Mutating a nanobody against an XRE family regulator

The target, an XRE family transcriptional regulator from Haemophilus parahaemolyticus: MDNLKPNAKEFYNPSPEYISGLIAIIQNKTGFSLAKIDYMLGLSRGTLRNYMRDPQTDERYRPHPYTVQFTLEELIKNLQAEKSE

The starting nanobody (VHH): QVQLVESGGGSVQAGGSLRLSCAASGQPFSEMITGWFRQAPGKEREGVAALFSEIGITYYADSVKGRFTVSLDNAKNTVYLQMNSLKPEDTALYYCAATTLVTSGVFSLSIYDYWGQGTQVTVSA

A model of the two together, with the target as the first chain:
């Protein structure tokens, strides 16, 4: 079982560029709004937006936790499987 | 089913440059993570550079930052590794690898489903 996930030590990427890319992939595949994705993950409205802000210029920036990253990655994997079936 | 074919390896003096190519069939690189790996004799295979095409992020091992550049030509479905300022320690068998997984663990060997056969790069002092 190489690369068992979730594994924050191995796979966490805190950059806003990375999580913004994940969200963009989901939105392109689904058409979901950011608020819809917040809701699906059980997050307060506006939470994902704060993860994507410029950390050097926007005080509202918060680094995303690995759990959110992992959930978005798994959502994309599920969307890929639906396309294959 | 994706098939990867590397080319562009060879021998060069230290300080020189080479460009490796990895052409894919079966699926576009624009939908994949592509990794370049290398293995010197007696050493484990290690990540050199990677490209997460869908989000446009590139990754480099510290030992090659500023000297190596990964890029994609979508029209040819080919990923390149431009290697400048080559050093004898860059001598290795270089492999192209690809996956459709979404991950930031781009240098983990086990995420890659498809591998090329490798191309030899030899850098003489």
């Amino acid at each position: 079982m190489d690369n068992l996930k979730p594994n924050a030590k191995e796979f966490y990427n805190p950059s806003p560029e990375y999580i913004s890319g994940l969200i963009a992939i989901i939105q392109n595949k689904t058409g979901f709004s950011l608020a819809k994705i917040d809701y699906m993950l059980g997050l307060s409205r506006g939470t994902l937006r704060n993860y994507m802000r410029d950390p050097q210029t926007d005080e509202r920036y918060r680094p995303h936790p690995y759990t959110v990253q992992f959930t978005l990655e798994e959502l994309i994997k599920n969307l890929q499987a639906e396309k294959s079936e | 089913q994706v098939q990867l074919v590397e080319s562009g390896g060879g021998s060069v003096q230290a300080g020189g440059s080479l460009r490796l190519s990895c052409a894919a069939s079966g699926q576009p690189f624009s939908e994949m993570i592509t990794g370049w790996f290398r293995q010197a004799p007696g050493k484990e295979r290690e990540g050199v550079a990677a490209l997460f095409s869908e989000i446009g992020i590139t990754y480099y091992a510290d030992s090659v930052k500023g000297r190596f550049t990964v890029s994609l030509d979508n029209a040819k479905n080919t990923v390149y590794l431009q290697m400048n300022s080559l050093k004898p320690e860059d001598t290795a068998l270089y492999y192209c690898a690809a996956t459709t997984l979404v991950t930031s663990g781009v240098f983990s060997l086990s995420i890659y489903d498809y591998w090329g056969q490798g191309t030899q790069v030899t850098v003489s002092a």

Residues are numbered sequentially along each chain, not by an antibody scheme. The site was mostly helical, with loop residues at its edge. From the nanobody's CDR2, F52, E54, I55 and I57 covered a patch formed by the target's E17, Y18, G21 and I25. From CDR3, V102 rested against target E73 and I76, S104 hydrogen-bonded to target Y18 and the F11 backbone, and S110 bonded to target N3.

Nothing here was measured: the structures are computed, and each change in binding reflects how a prediction model rated the interface. Each variant was made from, and compared with, the best design so far, called the baseline.

1. Y59H left predicted binding about the same. This CDR2 tyrosine had only grazed target N13 and Y18, and histidine made no lasting contact, so there was apparently little to lose. The baseline stood.

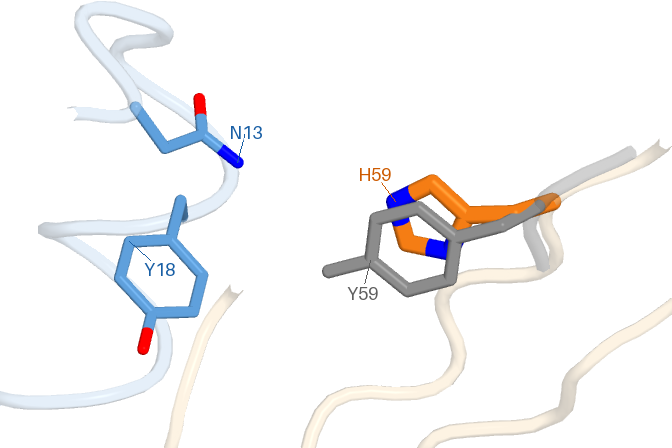
Y59H beside target N13 and Y18, with the old side chain in gray, the new one in orange and target residues in blue. Each close-up shows one of several predicted models, with close polar atoms joined by dashes; the text counts only contacts that most of the models share.

2. With V102L, predicted binding was much weaker. Valine had packed against target E73 and I76, but the leucine variant could not be placed reliably. Leucine branches farther from the backbone, a shape that may fit poorly against this helix. Valine stayed.

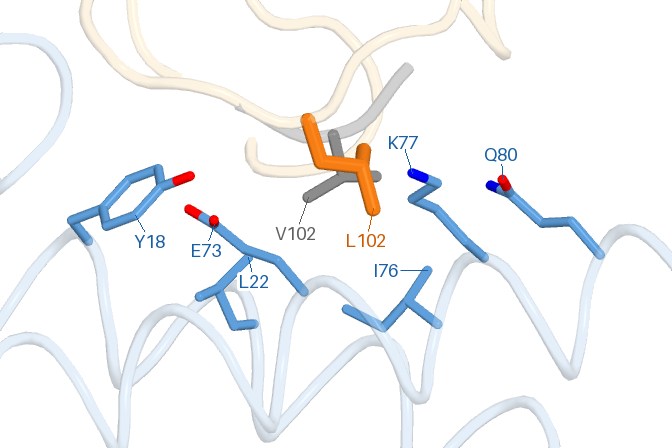
V102L with target Y18, L22, E73, I76, K77 and Q80.

3. F52I and S110E together made no real difference to predicted binding. In CDR2, isoleucine only brushed target Y18, where phenylalanine had covered Y18 and I25. In CDR3, glutamate leaned on target N3 without serine's hydrogen bond. A new bond from binder Y59 to target N13 may have offset these losses. Neither mutation was kept.

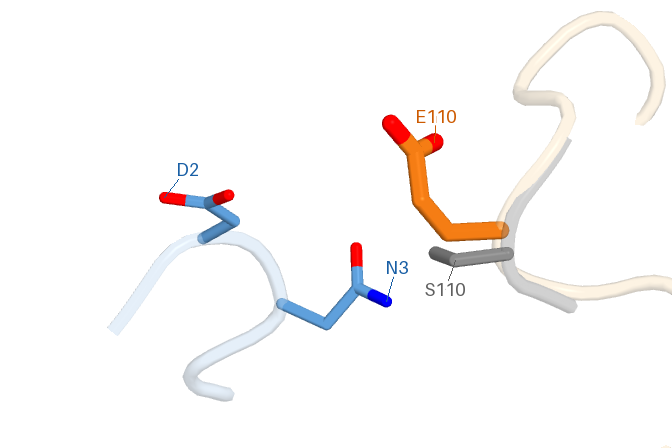
S110E near target D2 and N3.

4. V102I gave essentially unchanged predicted binding. Isoleucine held the contacts with target E73 and I76 and also reached Q80. Like valine, it branches right beside the backbone, which may be why it was tolerated where leucine was not. The baseline remained.

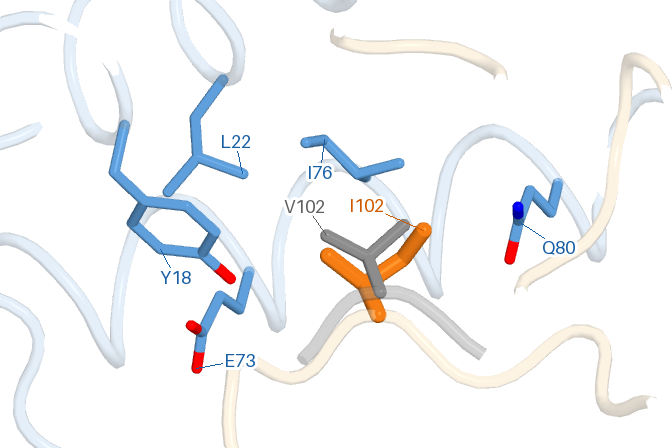
V102I among target Y18, L22, E73, I76 and Q80.

5. For T103I with S110G, predicted binding held level. Threonine in CDR3 had made only glancing contacts, whereas isoleucine packed on target K5 and F11 and bonded to Y18 through its backbone. G110 reached target N3 through its backbone too. Binder I111 gained contact with target F11, S104 switched its bond from F11 to N13, and F52 lost target I25. Gains and losses seemed to cancel, and the pair was dropped.

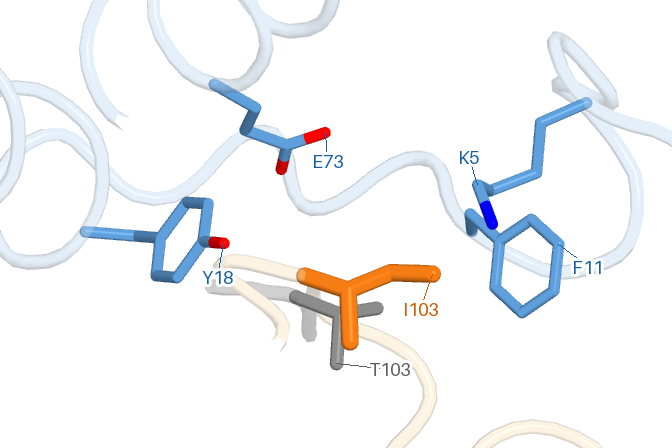
T103I with target K5, F11, Y18 and E73.

6. E54D made predicted binding weaker. Aspartate still touched target I25, but nearby binder F52 no longer did. With the charge unchanged, the shorter side chain may have disturbed how CDR2 settled on the helix. Glutamate was retained.

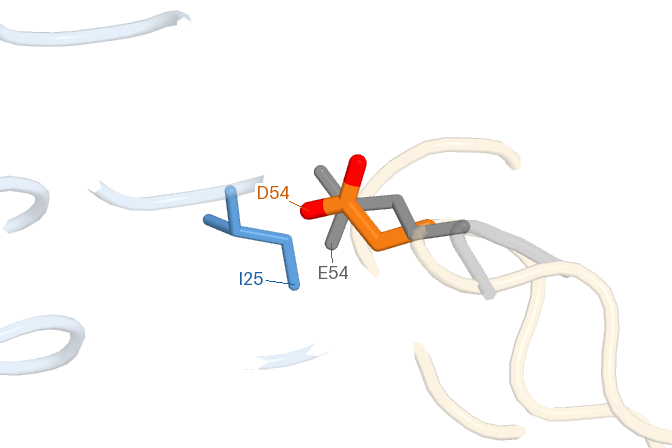
E54D next to target I25.

7. Predicted binding was far weaker with T103Y. Threonine had sat lightly among target K5, F11, Y18 and E73, and tyrosine left no trustworthy arrangement of the complex. A space that accepted isoleucine may have been too tight for an aromatic ring. The baseline stood.

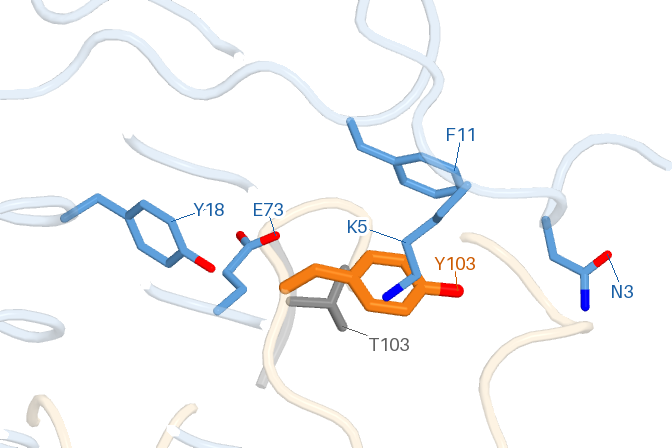
T103Y with target N3, K5, F11, Y18 and E73.

8. Combining I57P and Y59V resulted in much weaker predicted binding. I57 had packed on target E17 and Y18, with Y59 at the fringe, and the variant's position was uncertain. Proline could have distorted CDR2, but the mutations' effects cannot be separated. Both were discarded.

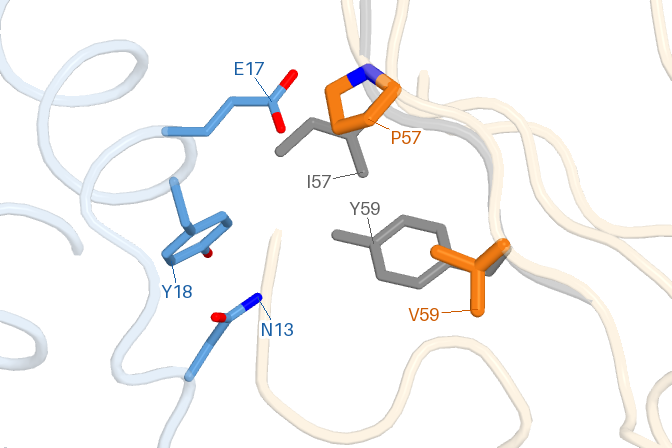
I57P and Y59V laid onto the earlier design's pose, with target N13, E17 and Y18.

9. E54Y plus G105S came out weaker in predicted binding. Tyrosine still lay against target I25, and serine in CDR3 packed on target F11, which glycine had hardly reached. These contacts do not explain the drop. Losing glutamate is a plausible cause, given E54D, but it was not isolated. Neither mutation was carried forward.

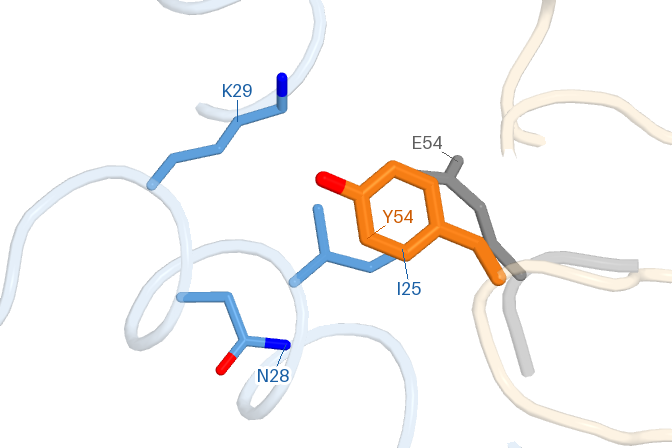
E54Y near target I25, N28 and K29.

10. T100R led to far weaker predicted binding. This CDR3 threonine had just skimmed target Q80, and the arginine variant found no dependable placement. So slight a contact explains little, though a long, charged side chain might have upset the loop's shape. Threonine stayed.

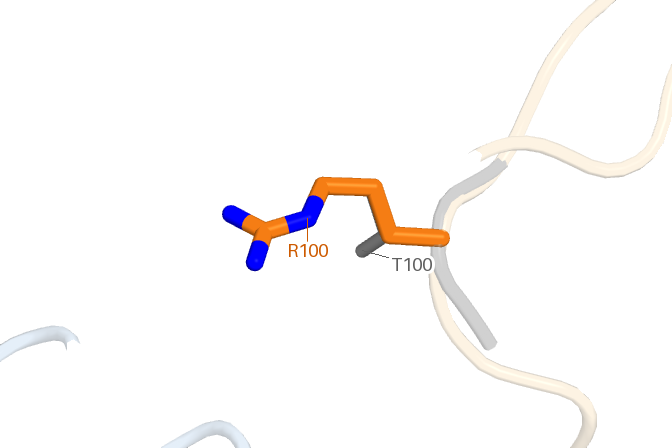
T100R laid onto the earlier design's pose, with no target residue close enough to be drawn.

11. With G105V, predicted binding was stronger. Valine packed against target F11, supplying a nonpolar surface for the ring that glycine lacked. Binder E54 also formed a salt bridge with target K29, and S104 traded its bond to the F11 backbone for one to N13. Better packing and a less flexible loop may both have helped. This variant became the baseline.

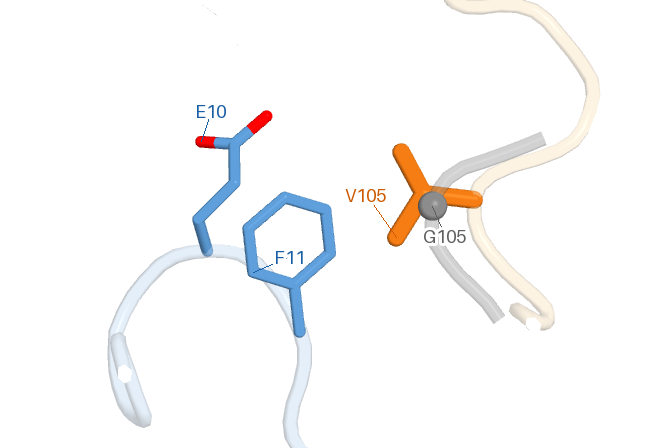
G105V beside target E10 and F11.

12. F52D made predicted binding much weaker. Phenylalanine had rested on target Y18 and I25, and with aspartate the complex could not be modelled with confidence. Since isoleucine had been tolerated alongside S110E, the likely problem was placing a charge against a greasy patch, more than losing the ring. F52 stayed.

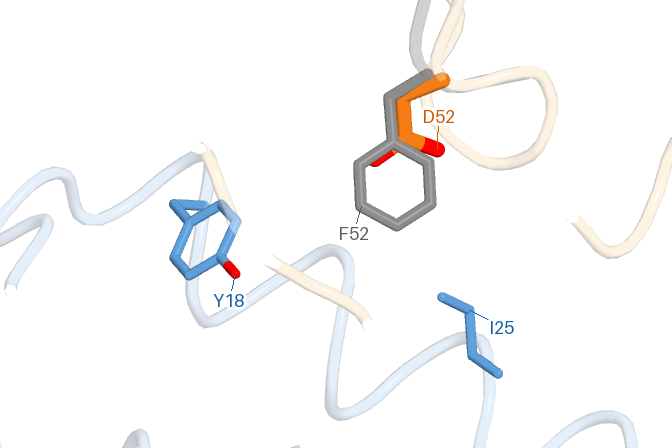
F52D with target Y18 and I25.

13. Predicted binding was about the same after E31Q. In the baseline, this CDR1 glutamate formed a salt bridge with target K83, while neutral glutamine merely grazed Q80. Exposed salt bridges often contribute little because water competes for both charges, which may have applied here. The mutation was not kept.

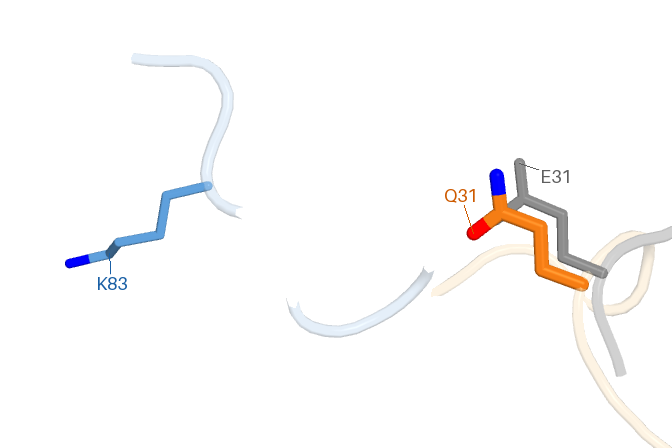
E31Q near target K83.

14. V102P gave stronger predicted binding. Valine's backbone bond to target K5 disappeared, but proline kept E73 and I76 and added K77. Along CDR3, L101 packed on target K77, while the backbones of T100 and T103 bonded to target Q80 and Y18, respectively. Proline's compact ring restricts the backbone and may have held the loop in a shape matching the site. The new baseline carried V102P and G105V.

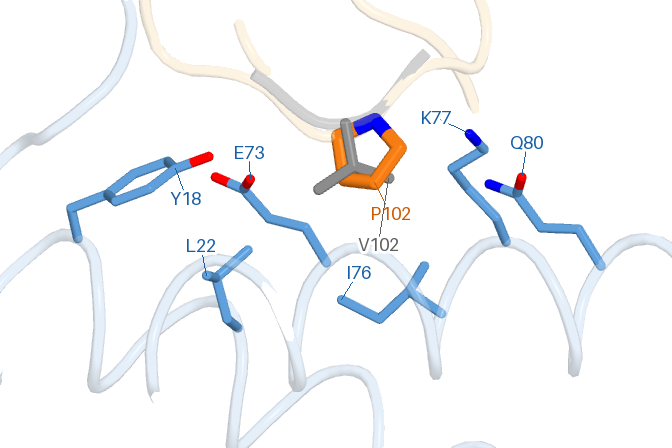
V102P among target Y18, L22, E73, I76, K77 and Q80.

15. With T103V, predicted binding was far weaker. Threonine's backbone had bonded to target Y18, and the valine variant had no reliable fit. The contacts do not explain this, since valine is similar in size and has the same backbone. The hydroxyl may have mattered in the altered loop, given that T103I had been tolerated with S110G on an earlier baseline. T103 remained.

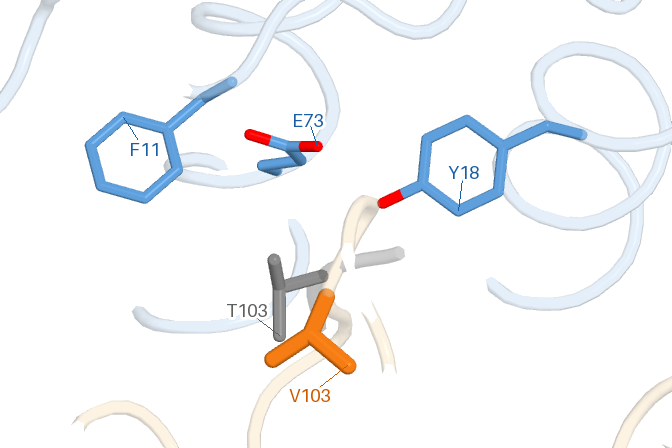
T103V with target F11, Y18 and E73.

16. F29L together with S108L made predicted binding stronger. Binder position 29, in CDR1, had no persistent target contact before or after. In CDR3, serine had none either, but leucine joined V105 against target F11. That nonpolar packing is the more visible explanation, although neither mutation was tested alone. Both were kept.

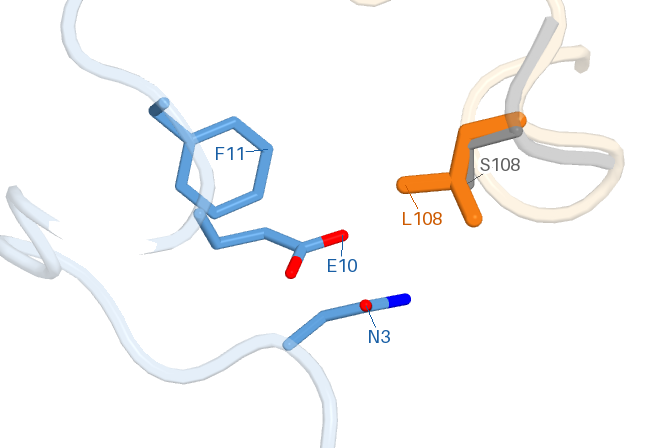
S108L near target N3, E10 and F11.

The best design carried F29L, V102P, G105V and S108L. Its interface was modelled with confidence, and its predicted binding was far stronger than that of the starting nanobody.

Its sequence: QVQLVESGGGSVQAGGSLRLSCAASGQPLSEMITGWFRQAPGKEREGVAALFSEIGITYYADSVKGRFTVSLDNAKNTVYLQMNSLKPEDTALYYCAATTLPTSVVFLLSIYDYWGQGTQVTVSA

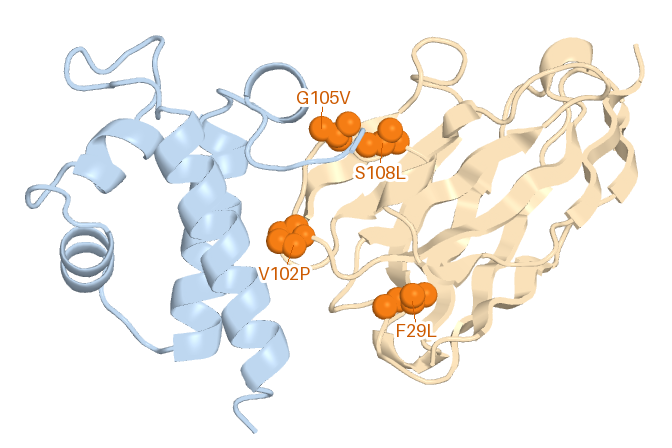
The whole final complex, with the target in pale blue, the binder in pale orange and side chains that differ from the start as orange spheres.

For this target, the predictions favor nonpolar cover over Y18 and I25, supplied by binder F52, I55 and I57. Beside them, they favor glutamate at binder position 54, long enough to lie on target I25 and pair with K29. Target F11 appears to reward aliphatic side chains: valine at binder 105 and probably leucine at 108.

Against target E73, I76 and K77, proline was the preferred residue at binder 102, with valine and isoleucine workable. Around it, the modelled loop was anchored by backbone bonds from T100 and T103 and by polar contacts from S104 to target N13 and Y18. Binder positions 31 and 110 looked more forgiving.

The predictions argue against aspartate at binder 52 or 54, arginine at 100, leucine at 102, tyrosine or valine at 103, and the pairs I57P with Y59V and E54Y with G105S. Even binder residues that hardly touch the target, as T100 and T103 did at the start, may leave little room for change.